User: The target is an HPr domain-containing protein from Enterovibrio, possibly a single domain of it: MEEHVKAKVWLTGGFDLHVRPAARLARLMQGYDARVELAETVDGPWVCATRQAALVRLKLRSDYPVYIRASGQDKIAAMSVIVDCLEGVDCQQRENR
The starting binder is a nanobody: EVQLQASGGGFVQPGGSLRLSCAASGSLRRFLAMGWFRQAPGKEREFVSAINLDDPSDSYYADSVKGRFTISRDNSKNTVYLQMNSLRAEDTATYYCAPLKVPLLESSYDYWGQGTQVTVSS

Predicted starting complex, target first:
């Protein structure tokens, strides 16, 4: 059985994972040897964090928790980065690319 | 704010059993899990077990306790149990509970409620 690290995060007020932030997150996660997935509930459906269109369809909102799971060789580093991104100002204020 | 109270420790012979309780006052909504940790004299605090508060079938165990300890949650909520079977001298420690946002990643918490002592000796 593949081992996952898991998290529950609450987006900061005003944060919205629409097209541009979703593209940034997807590119950021592609830099890790890990499968990182997000869901609105503990049962899923789970969407891969490297897939921009799927992230946008998830319609994450700051009033609800986001569940995250990660597996693979870089799972610890990837989890730390995505949690900081979703909870913190860093992801919301990073340079546009 | 969450306040946690661990209880149920005691003295037991090797091979015996104990059931620990962790009662929380306040909201646990911001946390994924409740976890048990232990610290023996002269050793660092170590992870024992955790249960996902939003999916109680999802639980985690340190290798040293797998198959002997079982974590569970009361149907009335806000209370988590650790059933400890087949106890060994090495399980002697003060046991603490804590809420967790990222189980297995959060290696340092500054707020540990009172622990409960478990002593396994002849």
């Amino acid at each position: 059985m593949e081992e996952h690290v898991k998290a529950k995060v609450w987006l900061t007020g005003g944060f919205d994972l629409h097209v541009r932030p979703a593209a940034r997150l997807a590119r950021l996660m592609q830099g890790y040897d890990a499968r990182v997935e997000l869901a609105e509930t503990v049962d899923g459906p789970w969407v891969c964090a490297t897939r921009q269109a799927a992230l946008v369809r998830l319609k994450l909102r700051s009033d609800y928790p986001v569940y995250i799971r990660a597996s693979g060789q870089d799972k610890i580093a990837a989890m730390s980065v995505i949690v900081d991104c979703l909870e913190g100002v860093d992801c919301q204020q990073r340079e546009n690319r | 704010e969450v306040q946690l109270q661990a209880s149920g420790g005691g003295f037991v012979q090797p091979g015996g059993s104990l059931r620990l309780s962790c009662a929380a006052s306040g909201s646990l909504r911001r946390f994924l899990a409740m976890g048990w940790f232990r610290q023996a004299p002269g050793k660092e605090r170590e992870f024992v077990s955790a249960i996902n508060l939003d999916d109680p079938s999802d639980s985690y165990y340190a290798d040293s306790v797998k198959g002997r300890f079982t974590i569970s949650r009361d149907n009335s909520k806000n209370t988590v149990y650790l059933q400890m079977n087949s106890l060994r001298a090495e399980d002697t420690a003060t046991y603490y509970c804590a809420p967790l946002k990222v189980p297995l990643l959060e290696s340092s918490y500054d707020y540990w409620g009172q622990g409960t002592q478990v002593t396994v000796s002849s």
Where do they meet?

Advisor: The site centers on the target's V5–K8 strand, flanked by Y67, loop residues V42 and D43, and helical residues I76, M79 and E87. The binder's CDR1 and CDR2 loops gather around target K6, K8 and Y67, while CDR3 reaches the helical side. Numbering is sequential along each chain, with no antibody scheme. All structures and binding effects here are computed, not measured.

User: Each trial alters the baseline, the best design so far. Which way does V102I in CDR3 shift affinity?

Advisor: Neither way; predicted affinity is about the same, so valine stays. Valine packs against target A7, whereas the longer isoleucine reaches M79 and V83, apparently an even trade of hydrophobic contacts.

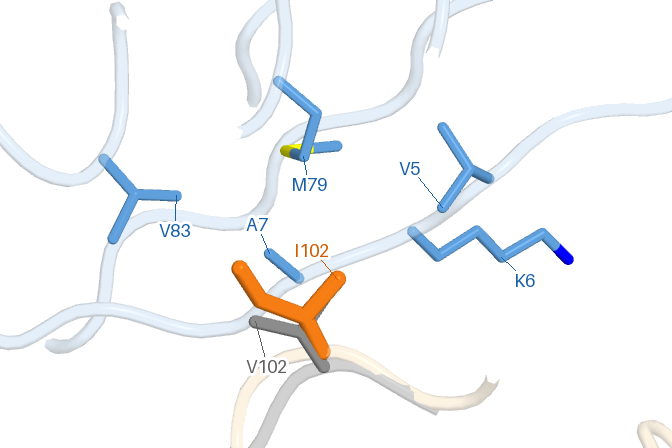
V102I beside target V5, K6, A7, M79 and V83, with the old side chain gray, the new one orange and target residues blue. Dashes in these pictures mark polar contacts in a single prediction; a bond that most other predictions lack is treated as absent in the text.

User: Does P103L in CDR3 tighten or loosen the complex?

Advisor: It tightens the modelled complex and joins the baseline. Proline only grazes target K6; leucine packs against it and forms a backbone-to-backbone hydrogen bond with it. Proline has no backbone NH, so replacing it plausibly helps the loop pair with the strand.

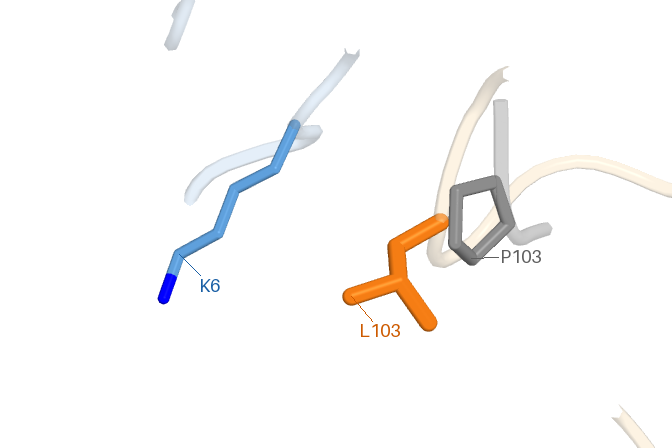
P103L with target K6.

User: Is L105D, also in CDR3, an upgrade?

Advisor: Yes, a predicted upgrade, and it carries forward. Leucine touches target V5 and I76, aspartate only I76. Binder V102 gains target M79 and binder L104 gains target E3, though binder R30 and K101 lose contacts. The benefit may come from the loop resettling.

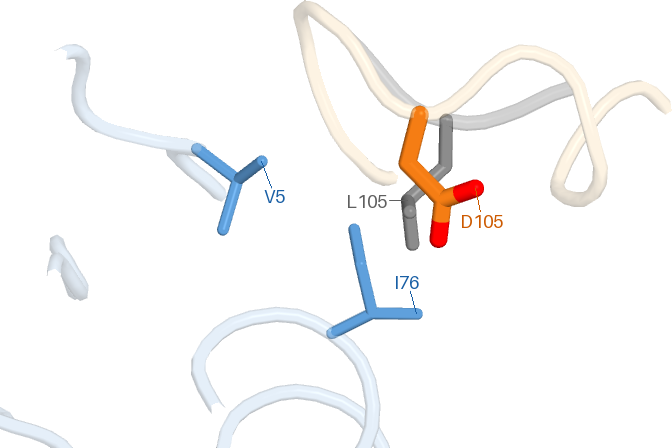
L105D with target V5 and I76.

User: Where does D105Y take affinity?

Advisor: Downward; it likely drops, so aspartate stays. Tyrosine keeps target I76 and adds V5 and K75. The extra contact brings no reward, and the smaller, charged residue may simply suit this spot better.

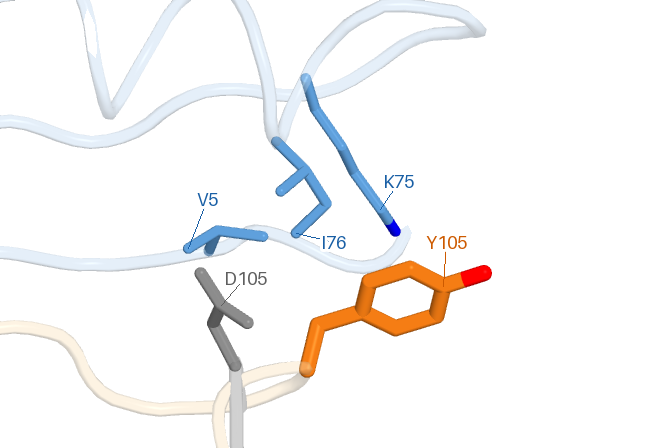
D105Y with target V5, K75 and I76.

User: What does L32Y in CDR1 do to the complex?

Advisor: It loosens it in the model. Leucine nestles against target K6, A7, K8 and Y67; tyrosine keeps only K6 and A7. Binder D54 and D55 also lose target V42, and binder D58 loses its salt bridge to K6, suggesting the ring displaces CDR2.

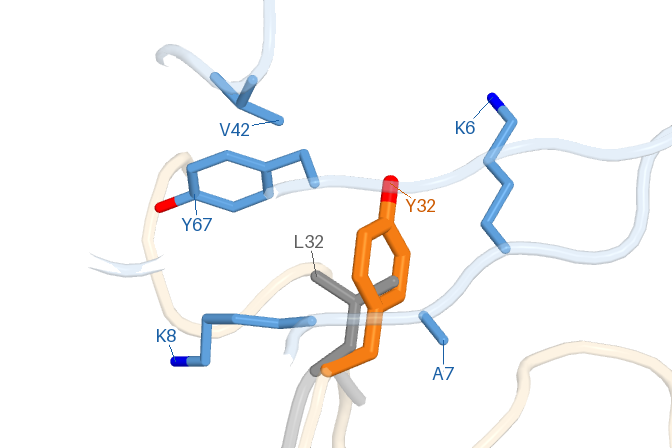
L32Y with target K6, A7, K8, V42 and Y67.

User: Is L32R an improvement?

Advisor: No, it is a large predicted downgrade, with no reliable binding arrangement to inspect. Arginine probably fits leucine's snug site poorly and brings positive charge near target K6 and K8.

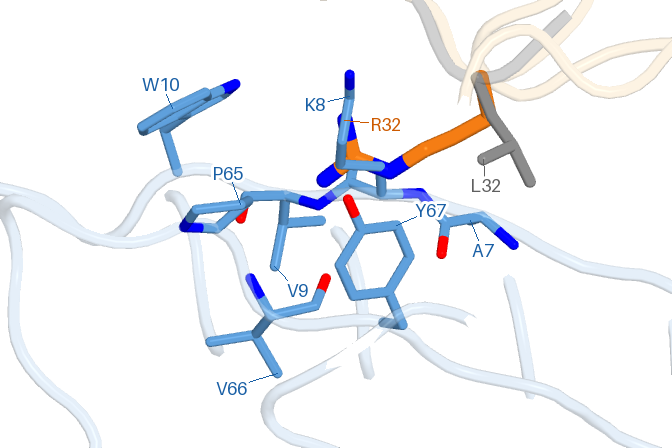
L32R overlaid on the baseline pose, near target A7, K8, W10 and Y67.

User: How does L104M in CDR3 move affinity?

Advisor: It likely falls. Leucine rests against target E3, but methionine finds no lasting contact, and binder D105 loses target I76. The more flexible chain may support this stretch less well.

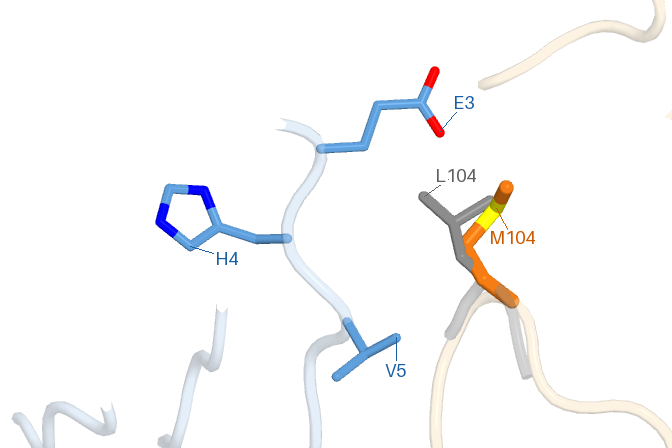
L104M with target E3, H4 and V5.

User: Is the complex tighter or looser with R30G in CDR1?

Advisor: Neither; the modelled complex is about as tight, and arginine stays. Both residues only brush target K8 and W10, so this side chain seems to contribute little. Binder R29 loses a backbone hydrogen bond to K8 at no clear cost.

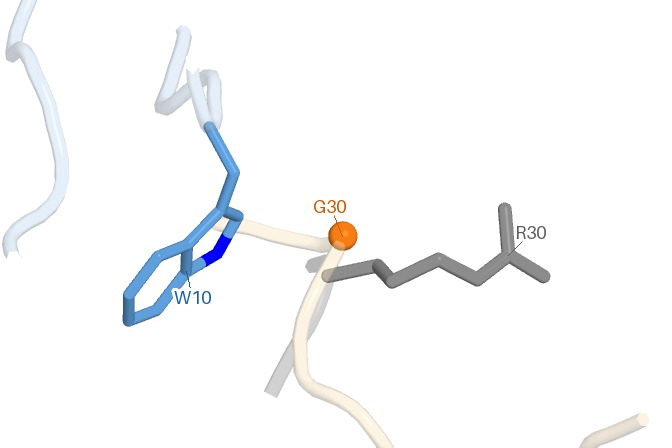
R30G with target W10.

User: Does L32F beat the baseline?

Advisor: No, it is predicted to be far worse. Phenylalanine keeps target K6, A7 and K8 but loses Y67, and binder D105 leaves target I76. Both aromatic replacements miss Y67, suggesting leucine's shape matters, though the contacts don't explain why this one costs more.

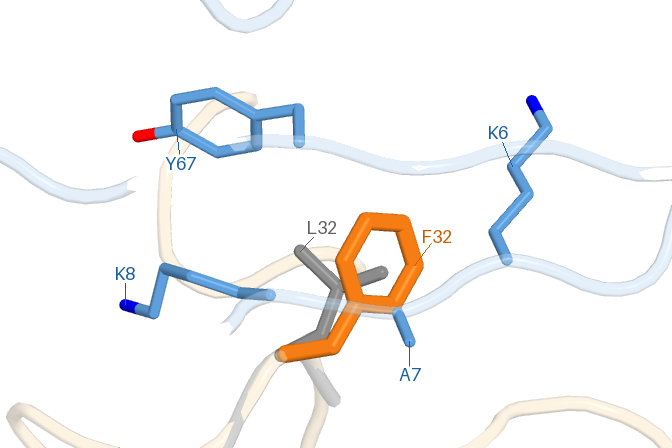
L32F with target K6, A7, K8 and Y67.

User: Which direction does D54H in CDR2 send affinity?

Advisor: Sharply downward in the prediction, and the binder finds no convincing placement. Aspartate forms a salt bridge with target K8, hydrogen-bonds to Y67 and packs against V42 and Y67. Histidine, bulkier and without the negative charge, probably cannot fill that role.

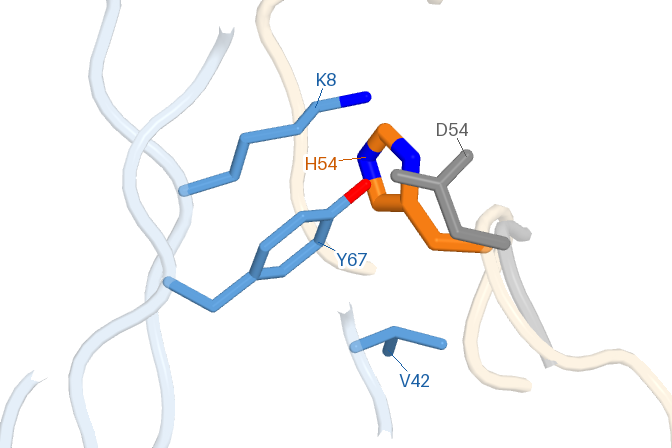
D54H overlaid on the baseline pose, near target K8, V42 and Y67.

User: Does L103F strengthen or weaken the complex?

Advisor: It greatly weakens the modelled complex. Phenylalanine retains leucine's backbone bond and packing with target K6. However, binder Y60, in the framework, loses its hydrogen bond to K6, and binder L104 and D105 lose target E3 and I76. The ring may unsettle its neighbors.

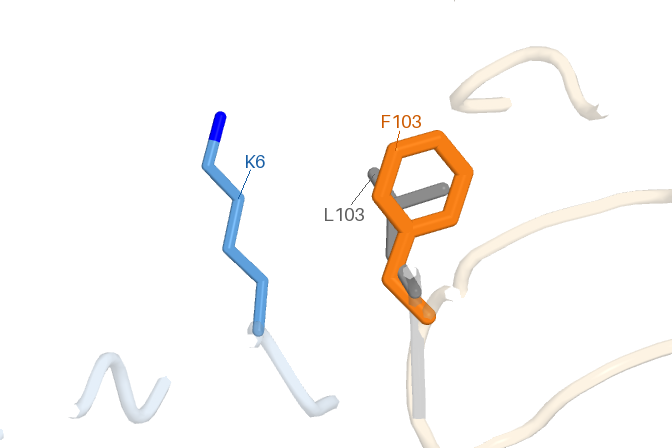
L103F with target K6.

User: Is D54E a step up?

Advisor: No, it is a big predicted step down. Glutamate keeps the salt bridge to target K8 and the hydrogen bond to Y67, but both it and binder D55 lose target V42. Charge alone seems insufficient; one extra methylene may spoil the spacing.

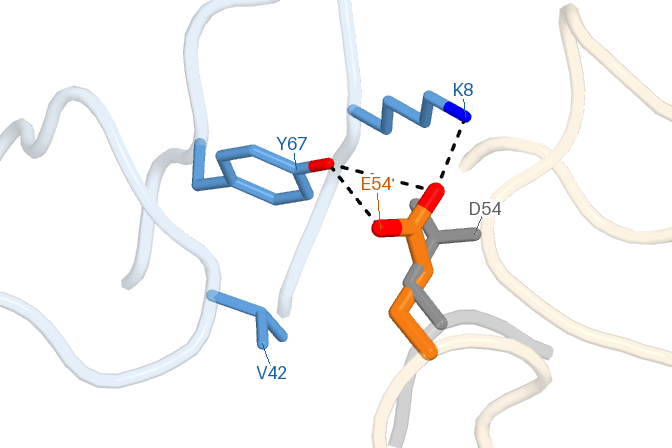
D54E with target K8, V42 and Y67.

User: Does affinity rise or fall with L104Q?

Advisor: It is expected to fall. Leucine's packing on target E3 gives way to glancing contact with E3, H4 and V5, and binder D105 loses target I76. As with methionine, an unbranched stem seems a poor substitute here.

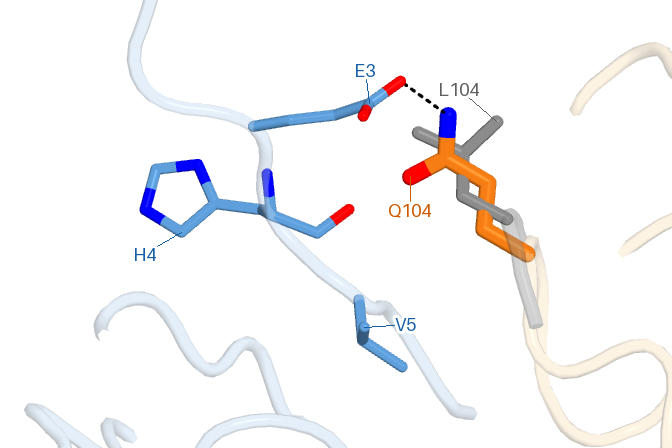
L104Q with target E3, H4 and V5.

User: How does the complex respond to L103N?

Advisor: It loosens greatly in the model. Asparagine keeps the backbone pairing with target K6, adds another hydrogen bond there and touches V5. Yet binder L32, Y60 and D105 lose target Y67, K6 and I76, respectively. Leucine's aliphatic shape apparently matters beyond the backbone bond.

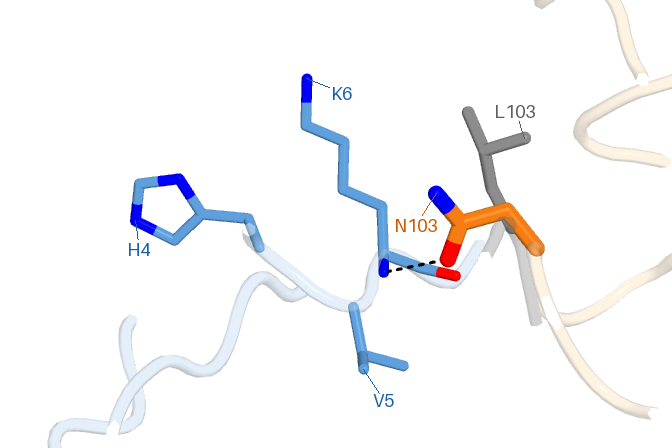
L103N with target H4, V5 and K6.

User: Is D58K in CDR2 better than the baseline?

Advisor: No, it is a major predicted downgrade. The salt bridge switches from target K6 to D43, while binder D54, L104 and D105 each lose a contact. The two bridges appear unequal, perhaps because K6 lies at the heart of the site.

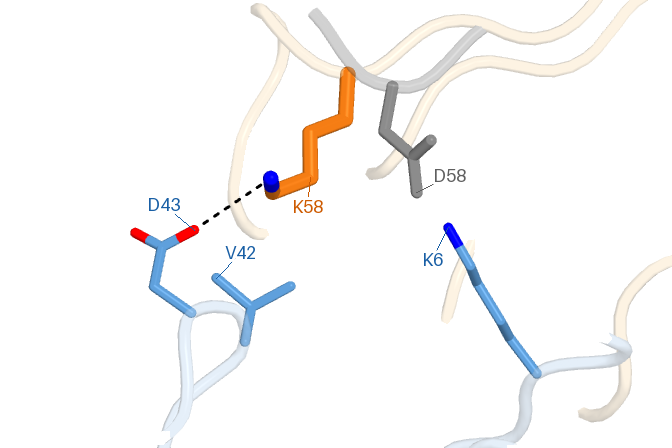
D58K with target K6, V42 and D43.

User: Which way does affinity go with L100G in CDR3?

Advisor: Upward; it likely rises, and glycine enters the baseline. Neither residue keeps a persistent contact with the target, so contacts don't explain the gain. Glycine may let CDR3 take its bound shape more easily.

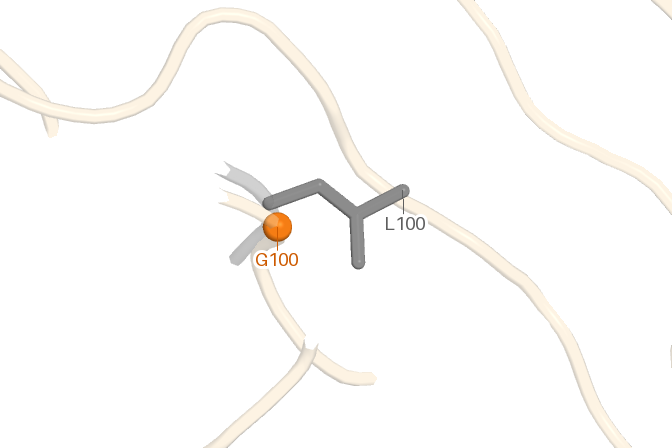
L100G, with no target residue close enough to draw.

User: Does L104A tighten or loosen things?

Advisor: It loosens the modelled complex. Alanine touches target V5 in place of E3, and binder Y60 loses its hydrogen bond to target K6. A methyl group is probably too small to do leucine's job.

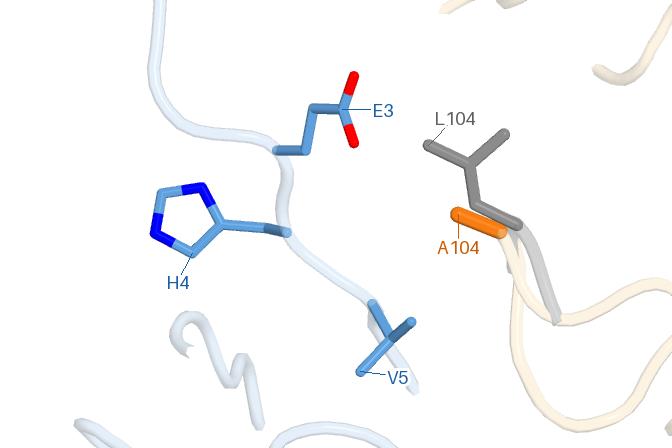
L104A with target E3, H4 and V5.

User: Is D54Y an upgrade?

Advisor: No, it is a steep predicted downgrade, and no dependable bound arrangement emerges. A large neutral ring cannot reproduce aspartate's salt bridge to target K8 and probably crowds V42 and Y67.

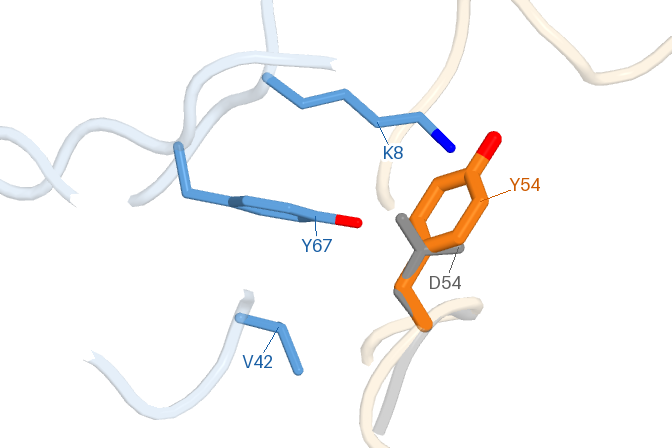
D54Y overlaid on the baseline pose, near target K8, V42 and Y67.

User: How does V102G shift affinity?

Advisor: Far downward, by prediction. Valine now packs on target V5 and M79, while glycine just skims K6 and A7. Backbone bonds gained elsewhere don't compensate. Since isoleucine is tolerated in the starting design, this position seems to need hydrophobic bulk.

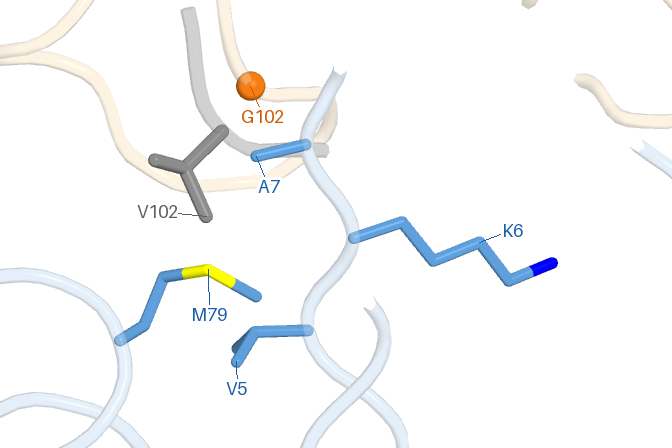
V102G with target V5, K6, A7 and M79.

User: Which design is best overall?

Advisor: The one carrying L100G/P103L/L105D, predicted to bind far better than the start, with a confidently modelled interface: EVQLQASGGGFVQPGGSLRLSCAASGSLRRFLAMGWFRQAPGKEREFVSAINLDDPSDSYYADSVKGRFTISRDNSKNTVYLQMNSLRAEDTATYYCAPGKVLLDESSYDYWGQGTQVTVSS

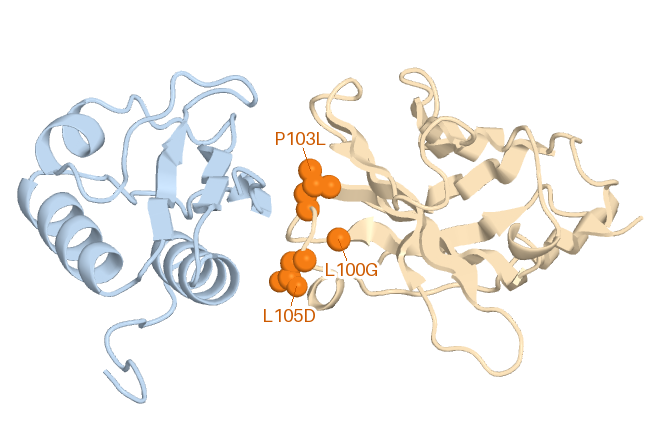
The final complex, with the target pale blue, the binder pale orange and side chains that differ from the start as orange spheres.

User: What does this target want from a binder?

Advisor: The predictions favor short acidic side chains facing the target's strand lysines: binder D54 against K8 and Y67, and binder D58 against K6. Binder L32 suits the patch formed by target K6, A7, K8 and Y67. Binder R29, Y60 and K101 add polar links to target K8 and W10, K6, and E87, respectively, though none is varied here.

In CDR3, they favor glycine at 100, a branched hydrophobic residue at 102 toward target M79, leucine at 103 pairing with the backbone of target K6, leucine at 104 against target E3, and aspartate at 105 beside target I76. Binder position 30 tolerates losing its side chain.

They disfavor aromatic rings at binder positions 32, 54, 103 and 105, positive charge at 32 or 58, a longer acid at 54, glycine at 102, proline or asparagine at 103, and methionine, glutamine or alanine at 104. Side-chain fit appears to count for more than added contacts.